The target is AmmeMemoRadiSam system protein A from Hahella.

Target sequence: MSCINLSDEEKKRLYEVASLAIEQGLVSGERRIIDLSGFSDTLCQAAATFVTVLKQGELRGCIGVLGAIRPLVQDVSHNAFSAAFEDPRFAPLKRDEWRLCALHISVLTQPRLLPVTSEQDLAGKLKVGEDGLILSWHGHRATFLPSVWEQLPKPEDFIGQLKRKAGLDRKFWDKDIKAEIYQATYI

Starting sequence of the 67-residue minibinder: MKLSREELEEMAIALAIEYQDEFEELESDEDGWSRMELAVWEGEDKYVFTVYYRKKTKELMFDIEDI

This is the structural model for those sequences.
Amino acid sequence: MSCINLSDEEKKRLYEVASLAIEQGLVSGERRIIDLSGFSDTLCQAAATFVTVLKQGELRGCIGVLGAIRPLVQDVSHNAFSAAFEDPRFAPLKRDEWRLCALHISVLTQPRLLPVTSEQDLAGKLKVGEDGLILSWHGHRATFLPSVWEQLPKPEDFIGQLKRKAGLDRKFWDKDIKAEIYQATYI
Amino acid sequence: MKLSREELEEMAIALAIEYQDEFEELESDEDGWSRMELAVWEGEDKYVFTVYYRKKTKELMFDIEDI
């Protein structure tokens, strides 16, 4: 199961990991080595993360990784450091700036293929409010993150509008359409 | 009609997912970064997303211009 369900405690722990990565960078200039033995199984699952540093509400750095290439806690630590010190749009973050900063963290699961035989089958398998969906067909590709369910709560509308975003007719369906699902959590 | 900061970040992530294969084929600069500019219209508001990608580390970053 590629689903990652983060408890409030685990969300708080990830925020602390991101903050510590930045604080240690301010002290030493070096990345932390994260020992997985101190973290829950969920925090050790591979995930893709984005870390945004906001200074007084304005972008100060943002680095993410799309692939689930590292354990979640390690990916957050890596991206937090990169956002603070290695975003080429900005000088490395300084201590007096950090006092004015907040972090936003997005956690995405690795997309997994959802085998479907028809659009009706896809609609029946989607979890409204939970699934992000990627549709692809011969160079046409689009995704809706889970938040889009708030605007398009009916699966038929969600799928139809996603096809339009991909440059396909709302009524189009072909056996070669690939559907992938993922989850996204915002911290 | 202006999108919130959070909505813009989600839009940037969606664009990165949508164009992931194209990023892998772009040429990198001397520091390993490639980039793609993508314009999205939301009603009358135009948002230009510059998405930067580094193949070696798989890192992404976004710059968003409200026009």
């Amino acid at each position: 199961m590629s689903c990652i369900n983060l408890s409030d405690e685990e969300k708080k722990r990830l925020y602390e990991v991101a903050s510590l990565a930045i604080e240690q960078g301010l002290v030493s200039g070096e990345r932390r080595i994260i020992d997985l033995s101190g973290f829950s199984d969920t925090l050790c699952q591979a995930a893709a993360t984005f870390v945004t540093v906001l200074k007084q509400g304005e972008l100060r750095g943002c680095i993410g990784v799309l692939g689930a290439i590292r354990p979640l806690v390690q990916d957050v630590s890596h991206n937090a450091f990169s956002a603070a010190f290695e975003d080429p749009r900005f000088a490395p973050l300084k201590r007096d700036e950090w006092r004015l900063c907040a972090l936003h963290i997005s956690v995405l699961t690795q997309p997994r293929l959802l085998p479907v035989t028809s659009e009706q089958d896809l609609a029946g398998k989607l979890k409204v409010g939970e699934d992000g969906l990627i549709l692809s067909w011969h160079g046409h590709r689009a995704t809706f993150l889970p938040s889009v369910w708030e605007q398009l709560p009916k699966p038929e509308d969600f799928i139809g509008q996603l096809k339009r975003k991909a440059g396909l007719d709302r009524k189009f369906w072909d056996k070669d359409i690939k559907a992938e699902i993922y989850q996204a959590t915002y911290i | 009609m202006k999108l919130s900061r959070e909505e813009l970040e989600e839009m940037a992530i969606a664009l990165a997912i949508e164009y992931q294969d194209e990023f892998e084929e772009l040429e990198s600069d001397e520091d390993g970064w490639s980039r793609m500019e993508l314009a999205v219209w939301e009603g009358e508001d135009k948002y230009v997303f510059t998405v930067y990608y580094r193949k070696k580390t798989k890192e992404l970053m976004f710059d968003i211009e409200d026009i």

All structures and changes in binding described here come from computation, not from measurement.

## Round 1: Position 31

The binder mutation Asp31→Lys left predicted binding about the same, and the starting design was retained. Position 31 lies in a loop, where neither aspartate nor lysine made lasting contact with the target. Reversing a charge is a substantial chemical change, but here it probably had no partner close enough to feel it.

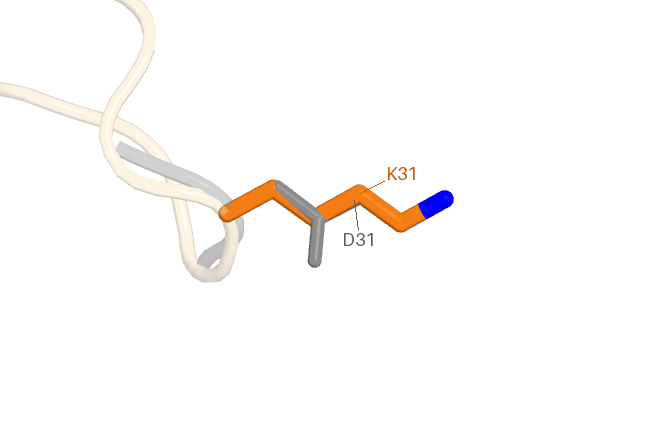
Asp31→Lys, with the old side chain gray and the new one orange; target residues, blue in close-ups, are too distant to appear here. In every panel, a dashed line is a polar contact in that particular model; the text counts only contacts that most of the models share.

## Round 2: Positions 20 and 62

Gln20→Ala/Phe62→Ser brought a large predicted loss and was discarded. Gln20, in the binder's first helix, had rested against target Leu66, which alanine only grazed. Phe62, in the third strand, had nestled against target Phe50 and Cys62 and made a backbone hydrogen bond with Arg89; serine only brushed the last two. Binder Trp33 gained a contact with target Pro88. Both mutations removed packing surface, a likely cause of the loss, but their shares could not be separated.

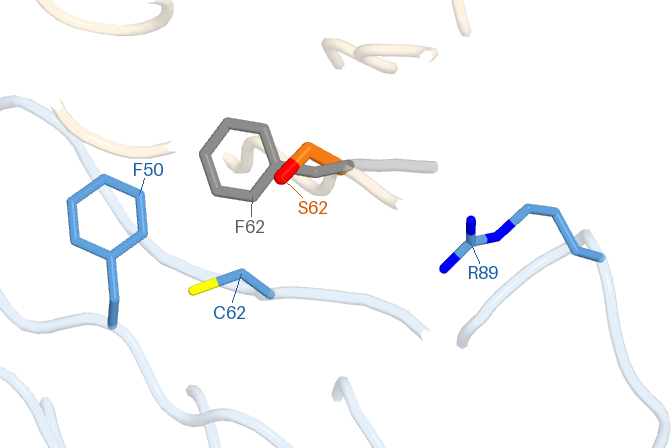
Phe62→Ser beside target Phe50, Cys62 and Arg89.

## Round 3: Position 14

Ala14→Trp made a much poorer predicted binder, so alanine stayed. This small helix residue had lain just within reach of target Thr143, Leu145 and Lys165. Tryptophan pressed against target Pro111, Ile134, Thr143 and Tyr182, and the binder shifted. Its Glu7 and Glu9 found new contacts, but its Glu10 lost a hydrogen bond to target Ser147, and its Ile17 let go of target Ile134 and Arg141. The bulky ring apparently won its own contacts by displacing better ones.

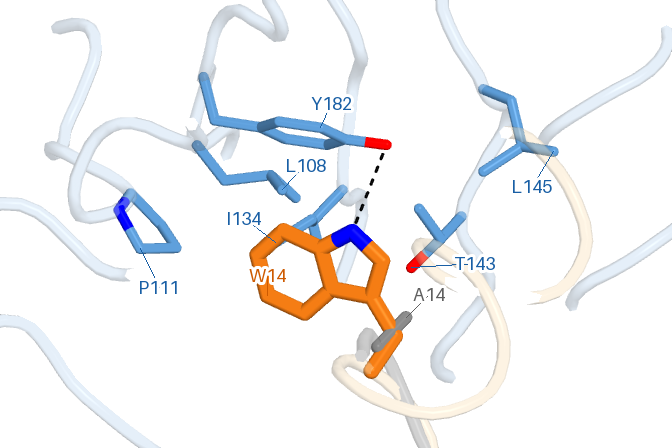
Ala14→Trp, with the old binder laid onto the new pose, among target Leu108, Pro111, Ile134, Thr143, Leu145 and Tyr182.

## Round 4: Position 60

Leu60→Phe gave a predicted gain and became the best design so far. Both versions of this third-strand residue lay against target Phe50 and Leu66, with a hydrogen bond joining their backbone to that of target Gly64. The larger, aromatic side chain may have covered the same hydrophobic patch more fully. New contacts elsewhere could also have helped: binder Arg5 and Glu9 met target His104, and binder Trp33 met target Pro88.

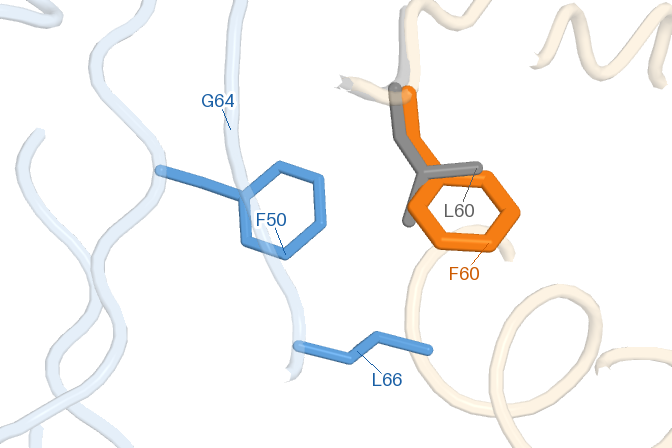
Leu60→Phe with target Phe50, Gly64 and Leu66.

## Round 5: Position 18

Glu18→Leu was predicted to destabilize the complex greatly and was dropped. From the helix, glutamate had touched target Ala142 and Thr143, hydrogen-bonded to the Thr143 backbone and formed a salt bridge with Lys165. Leucine instead lay against target Arg141 and Ala142, with a backbone hydrogen bond to Arg141. A hydrocarbon side chain cannot replace a carboxylate's polar interactions, which probably explains the loss, despite a new salt bridge from binder Glu22 to target Arg141.

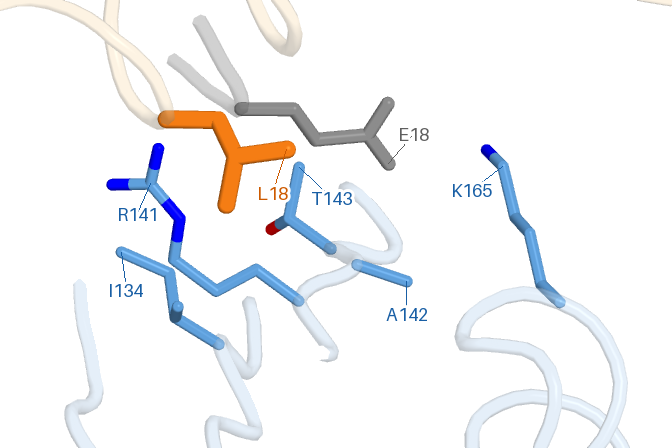
Glu18→Leu near target Ile134, Arg141, Ala142, Thr143 and Lys165.

## Round 6: Position 10

With Glu10→Gln, the design was more likely to bind, by the model, and the mutation was carried forward alongside Phe60. Both helix side chains leaned on target Leu145 and hydrogen-bonded to Ser147, so the contacts alone did not explain the gain. One possibility is that a neutral amide costs less than a charged carboxylate to shield from water beside a leucine.

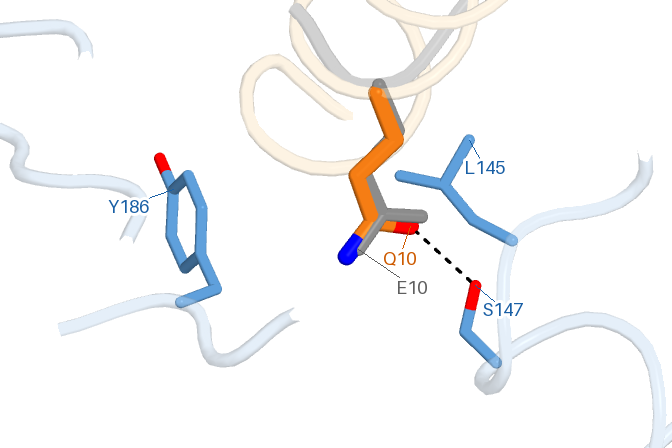
Glu10→Gln with target Leu145, Ser147 and Tyr186.

## Round 7: Position 62

Phe62→Lys caused a large predicted loss and was rejected. Phenylalanine had covered target Phe50 and Cys62, whereas the lysine variant could not be placed reliably, leaving its contacts unknown. A flexible, charged chain is plausibly a poor substitute for a ring on this nonpolar surface. Unlike round 2, this round isolated the cost of replacing binder Phe62.

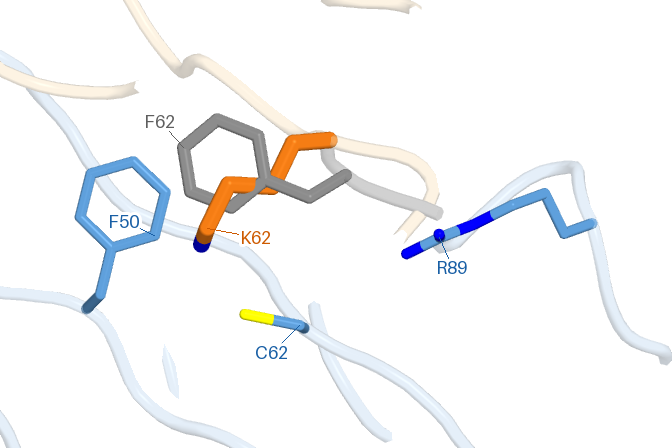
Phe62→Lys with target Phe50, Cys62 and Arg89.

## Round 8: Positions 16 and 38

Ala16→Ile/Leu38→Ile was predicted to stabilize the complex, and both mutations joined the best design so far. In the helix, Ala16 had scarcely reached target Leu66, while isoleucine settled against both Leu66 and Phe50. Position 38, in the first strand, had no persistent target contact in either form. Target Arg141 also exchanged a backbone hydrogen bond with binder Ile17 for a salt bridge with binder Asp21. Added hydrophobic packing at position 16 is an appealing explanation, but neither mutation was tested alone.

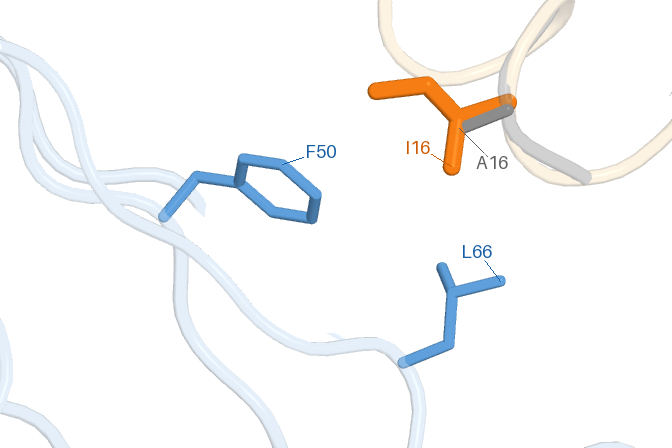
Ala16→Ile beside target Phe50 and Leu66.

## Round 9: Position 13

Ile13→Met yielded a poorer predicted binder and was not kept. Either helix residue contacted target Phe50 and Leu108, while target Arg141 switched back from binder Asp21 to Ile17. Having the same neighbours does not guarantee the same fit: compact, branched isoleucine may suit this space better than methionine, which has more flexibility to give up on binding.

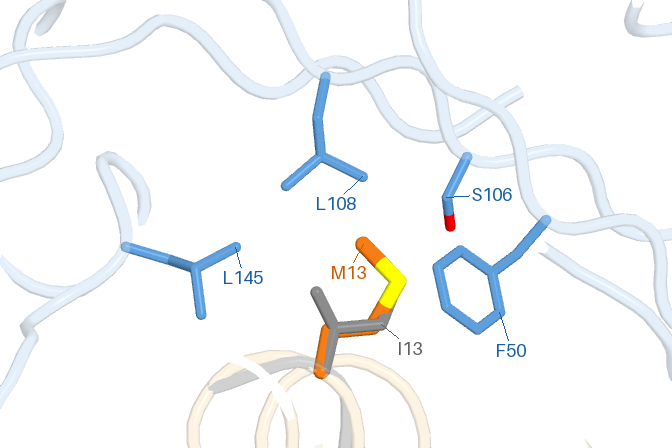
Ile13→Met among target Phe50, Ser106, Leu108 and Leu145.

## Round 10: Position 60

After Phe60→Ile, the design was far less likely to bind, by the model, so phenylalanine remained. Isoleucine preserved the contacts with target Phe50 and Leu66 and the backbone bond to Gly64. However, binder Ile17, Asp21 and Glu59 lost their respective contacts with target Leu66, Arg141 and Ile63. Since phenylalanine had also outperformed leucine, this site seemed to prefer a broad ring to a smaller aliphatic group.

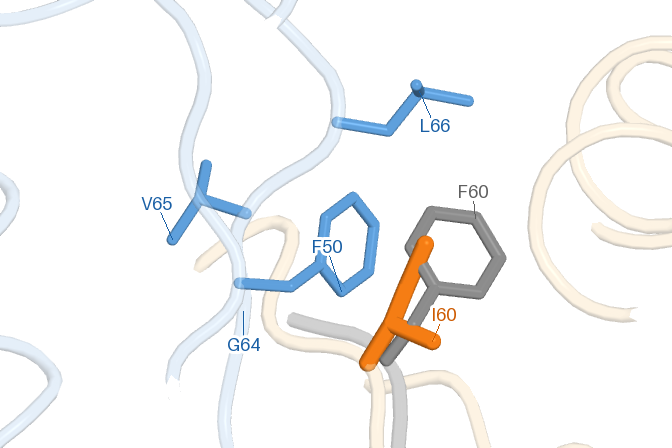
Phe60→Ile with target Phe50, Gly64, Val65 and Leu66.

## Round 11: Position 6

Glu6→Val made little difference to predicted binding and was not adopted. Early in the helix, valine touched target Tyr186 as glutamate had, suggesting that this contact needed no charge. The hydrogen bond from binder Glu9 to target Tyr186 and the salt bridge from binder Asp21 to target Arg141 disappeared, while Arg141 gained backbone hydrogen bonds with binder Ile17 and Glu18.

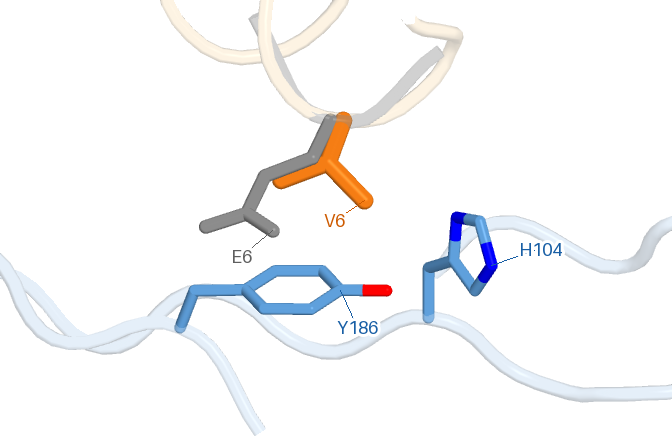
Glu6→Val near target His104 and Tyr186.

## Round 12: Positions 18 and 61

A predicted loss followed Glu18→Gln/Met61→His, and the pair was set aside. Glutamine lay against target Arg141 and Ala142, without glutamate's bonds to Lys165 and the Thr143 backbone. In the third strand, histidine kept methionine's contacts with target Ile63, Asp87, Pro88 and Arg89, adding Cys62 and a hydrogen bond to Arg89. Round 5 makes the missing carboxylate a reasonable suspect, although the effect of histidine alone remained unknown.

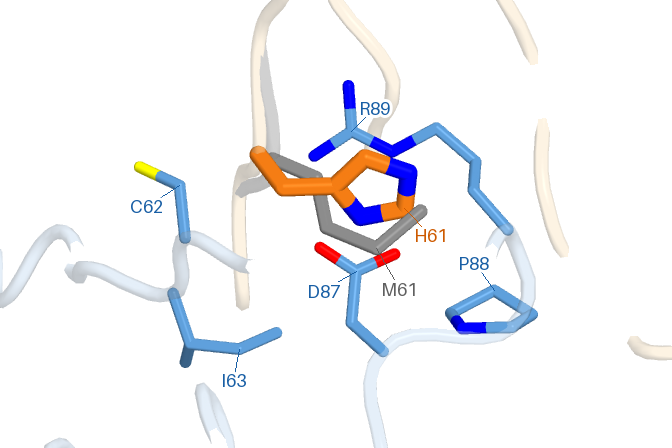
Met61→His among target Cys62, Ile63, Asp87, Pro88 and Arg89.

## Round 13: Position 17

Ile17→Tyr was predicted to destabilize the complex severely, and isoleucine was retained. It had sat among target Leu66, Ile134, Thr143 and Tyr182. Tyrosine kept Leu66 but otherwise faced target Leu108, Gln110 and Pro111. Along the helix, binder Gln10 and Glu18 lost their hydrogen bonds to target Ser147 and Thr143. As at position 14, a large ring seemed unable to fit without disturbing its neighbours.

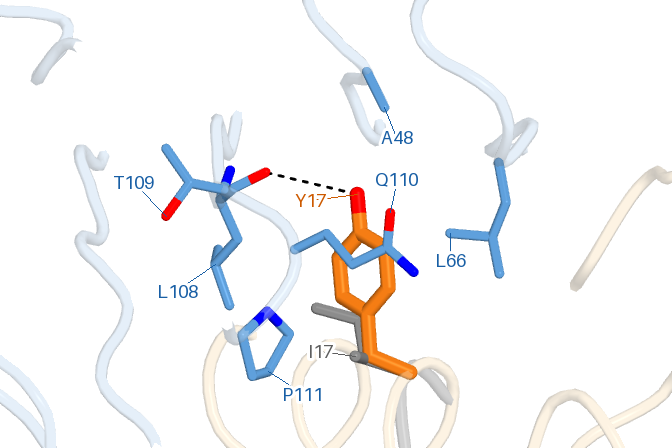
Ile17→Tyr, with the old binder laid onto the new pose, near target Ala48, Leu66, Leu108, Thr109, Gln110 and Pro111.

## Round 14: Position 33

Trp33→Phe was roughly neutral for predicted binding, leaving the best design so far unchanged. Either ring on the first strand rested against target Pro88, so the smaller aromatic apparently sufficed. Binder Glu9 lost its hydrogen bond to target Tyr186, and binder Met61 its contact with target Arg89, at no evident net cost.

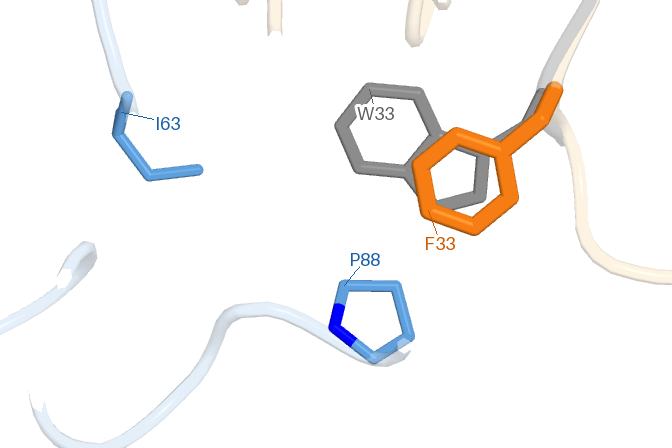
Trp33→Phe beside target Ile63 and Pro88.

## Round 15: Position 63

Asp63→Glu produced neither a clear predicted gain nor a loss and was not carried forward. Aspartate, in the third strand, had touched target Leu59; the longer glutamate instead formed a salt bridge with target Arg89. Charged groups must give up favourable contacts with water to pair, which may be why the exchange brought no advantage.

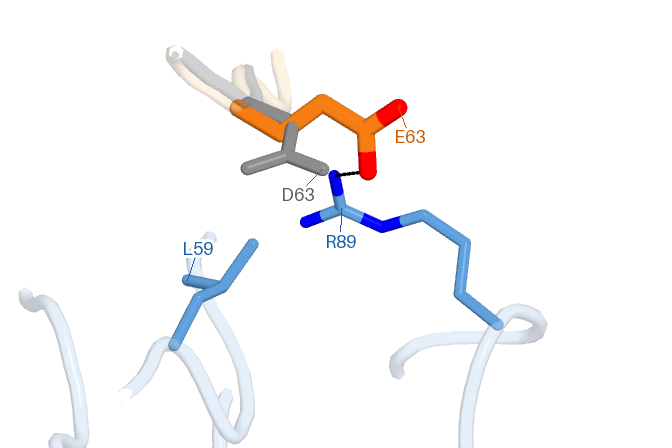
Asp63→Glu with target Leu59 and Arg89.

## Round 16: Positions 6 and 59

Glu6→Arg/Glu59→Leu left the design about as likely to bind, by the model, and neither mutation was kept. Arginine traded target Tyr186 for His104 and a hydrogen bond to the backbone of target Ile187. In the third strand, Glu59 had rested on target Ile63, whereas leucine only skimmed Ile63, Gly64 and Val65. Both mutations may have been harmless, or their effects may have cancelled.

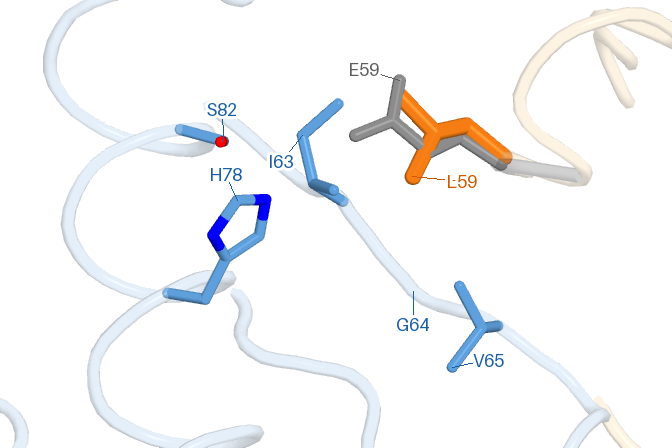
Glu59→Leu near target Ile63, Gly64, Val65, His78 and Ser82.

## Round 17: Position 6

Glu6→Ile gave a comparable predicted binder, so glutamate stayed. Isoleucine gave up the contact with target Tyr186 and only brushed His104, and the surrounding polar bonds rearranged as in round 11. With acidic, basic and hydrophobic residues all appearing in similarly performing designs, binder position 6 seemed to contribute little.

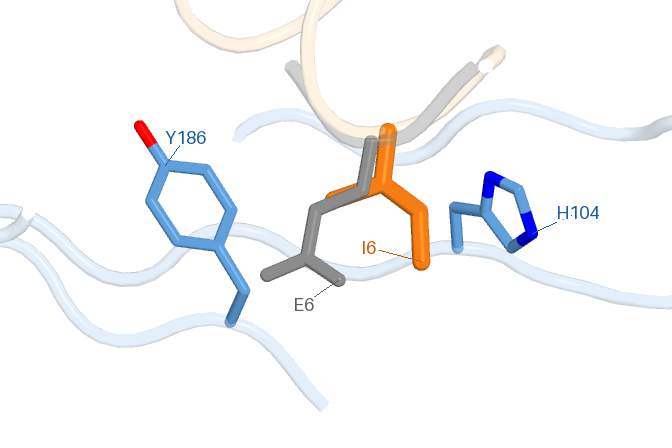
Glu6→Ile near target His104 and Tyr186.

## Round 18: Position 59

Predicted binding was essentially unchanged by Glu59→Met, which was not adopted. Methionine lay against target Ile63 just as glutamate had. The nonpolar stem of glutamate may already have supplied what this contact could use.

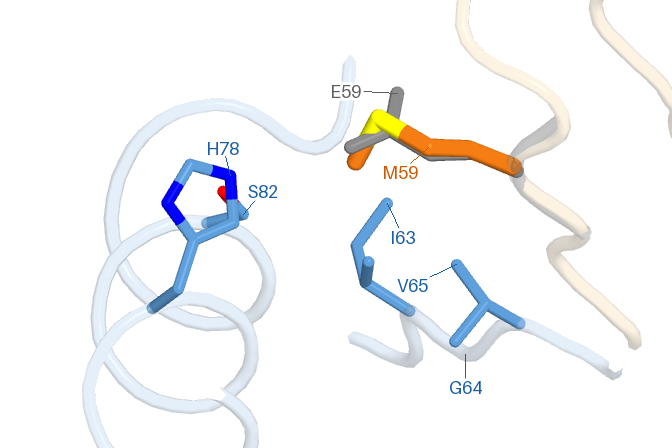
Glu59→Met near target Ile63, Gly64, Val65, His78 and Ser82.

## The overall best design

The best design came from round 8 and carried Glu10→Gln/Ala16→Ile/Leu38→Ile/Leu60→Phe. It was a far better predicted binder than the starting design, with a confidently modelled interface.

Final sequence: MKLSREELEQMAIALIIEYQDEFEELESDEDGWSRMEIAVWEGEDKYVFTVYYRKKTKEFMFDIEDI

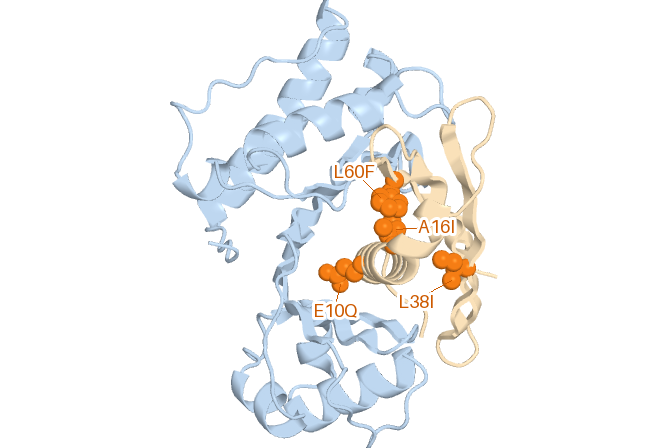
The final complex, with the target pale blue, the binder pale orange and side chains that differ from the start as orange spheres.

## What this target wants

The predictions favor hydrophobic coverage of target Phe50, Leu66 and their neighbours from two parts of the binder. The helix supplied isoleucines at 13, 16 and 17, although Ile16 was tested only together with Ile38. The third strand supplied phenylalanines at 60 and 62, along with backbone hydrogen bonds to target Gly64 and Arg89.

Around this core, the predictions favor specific polar residues: glutamate at binder position 18, facing target Lys165 and the Thr143 backbone, and neutral glutamine at 10, facing target Leu145 and Ser147. Binder positions 6, 31, 33, 59 and 63 tolerated the substitutions tried but offered no predicted gain.

They argue against bulky rings at binder positions 14 and 17, methionine at 13, smaller aliphatic residues at 60, lysine and probably serine at 62, and removal of the carboxylate at 18. Extra contacts alone were a poor guide: the favored designs filled available space while preserving the core packing and polar anchors.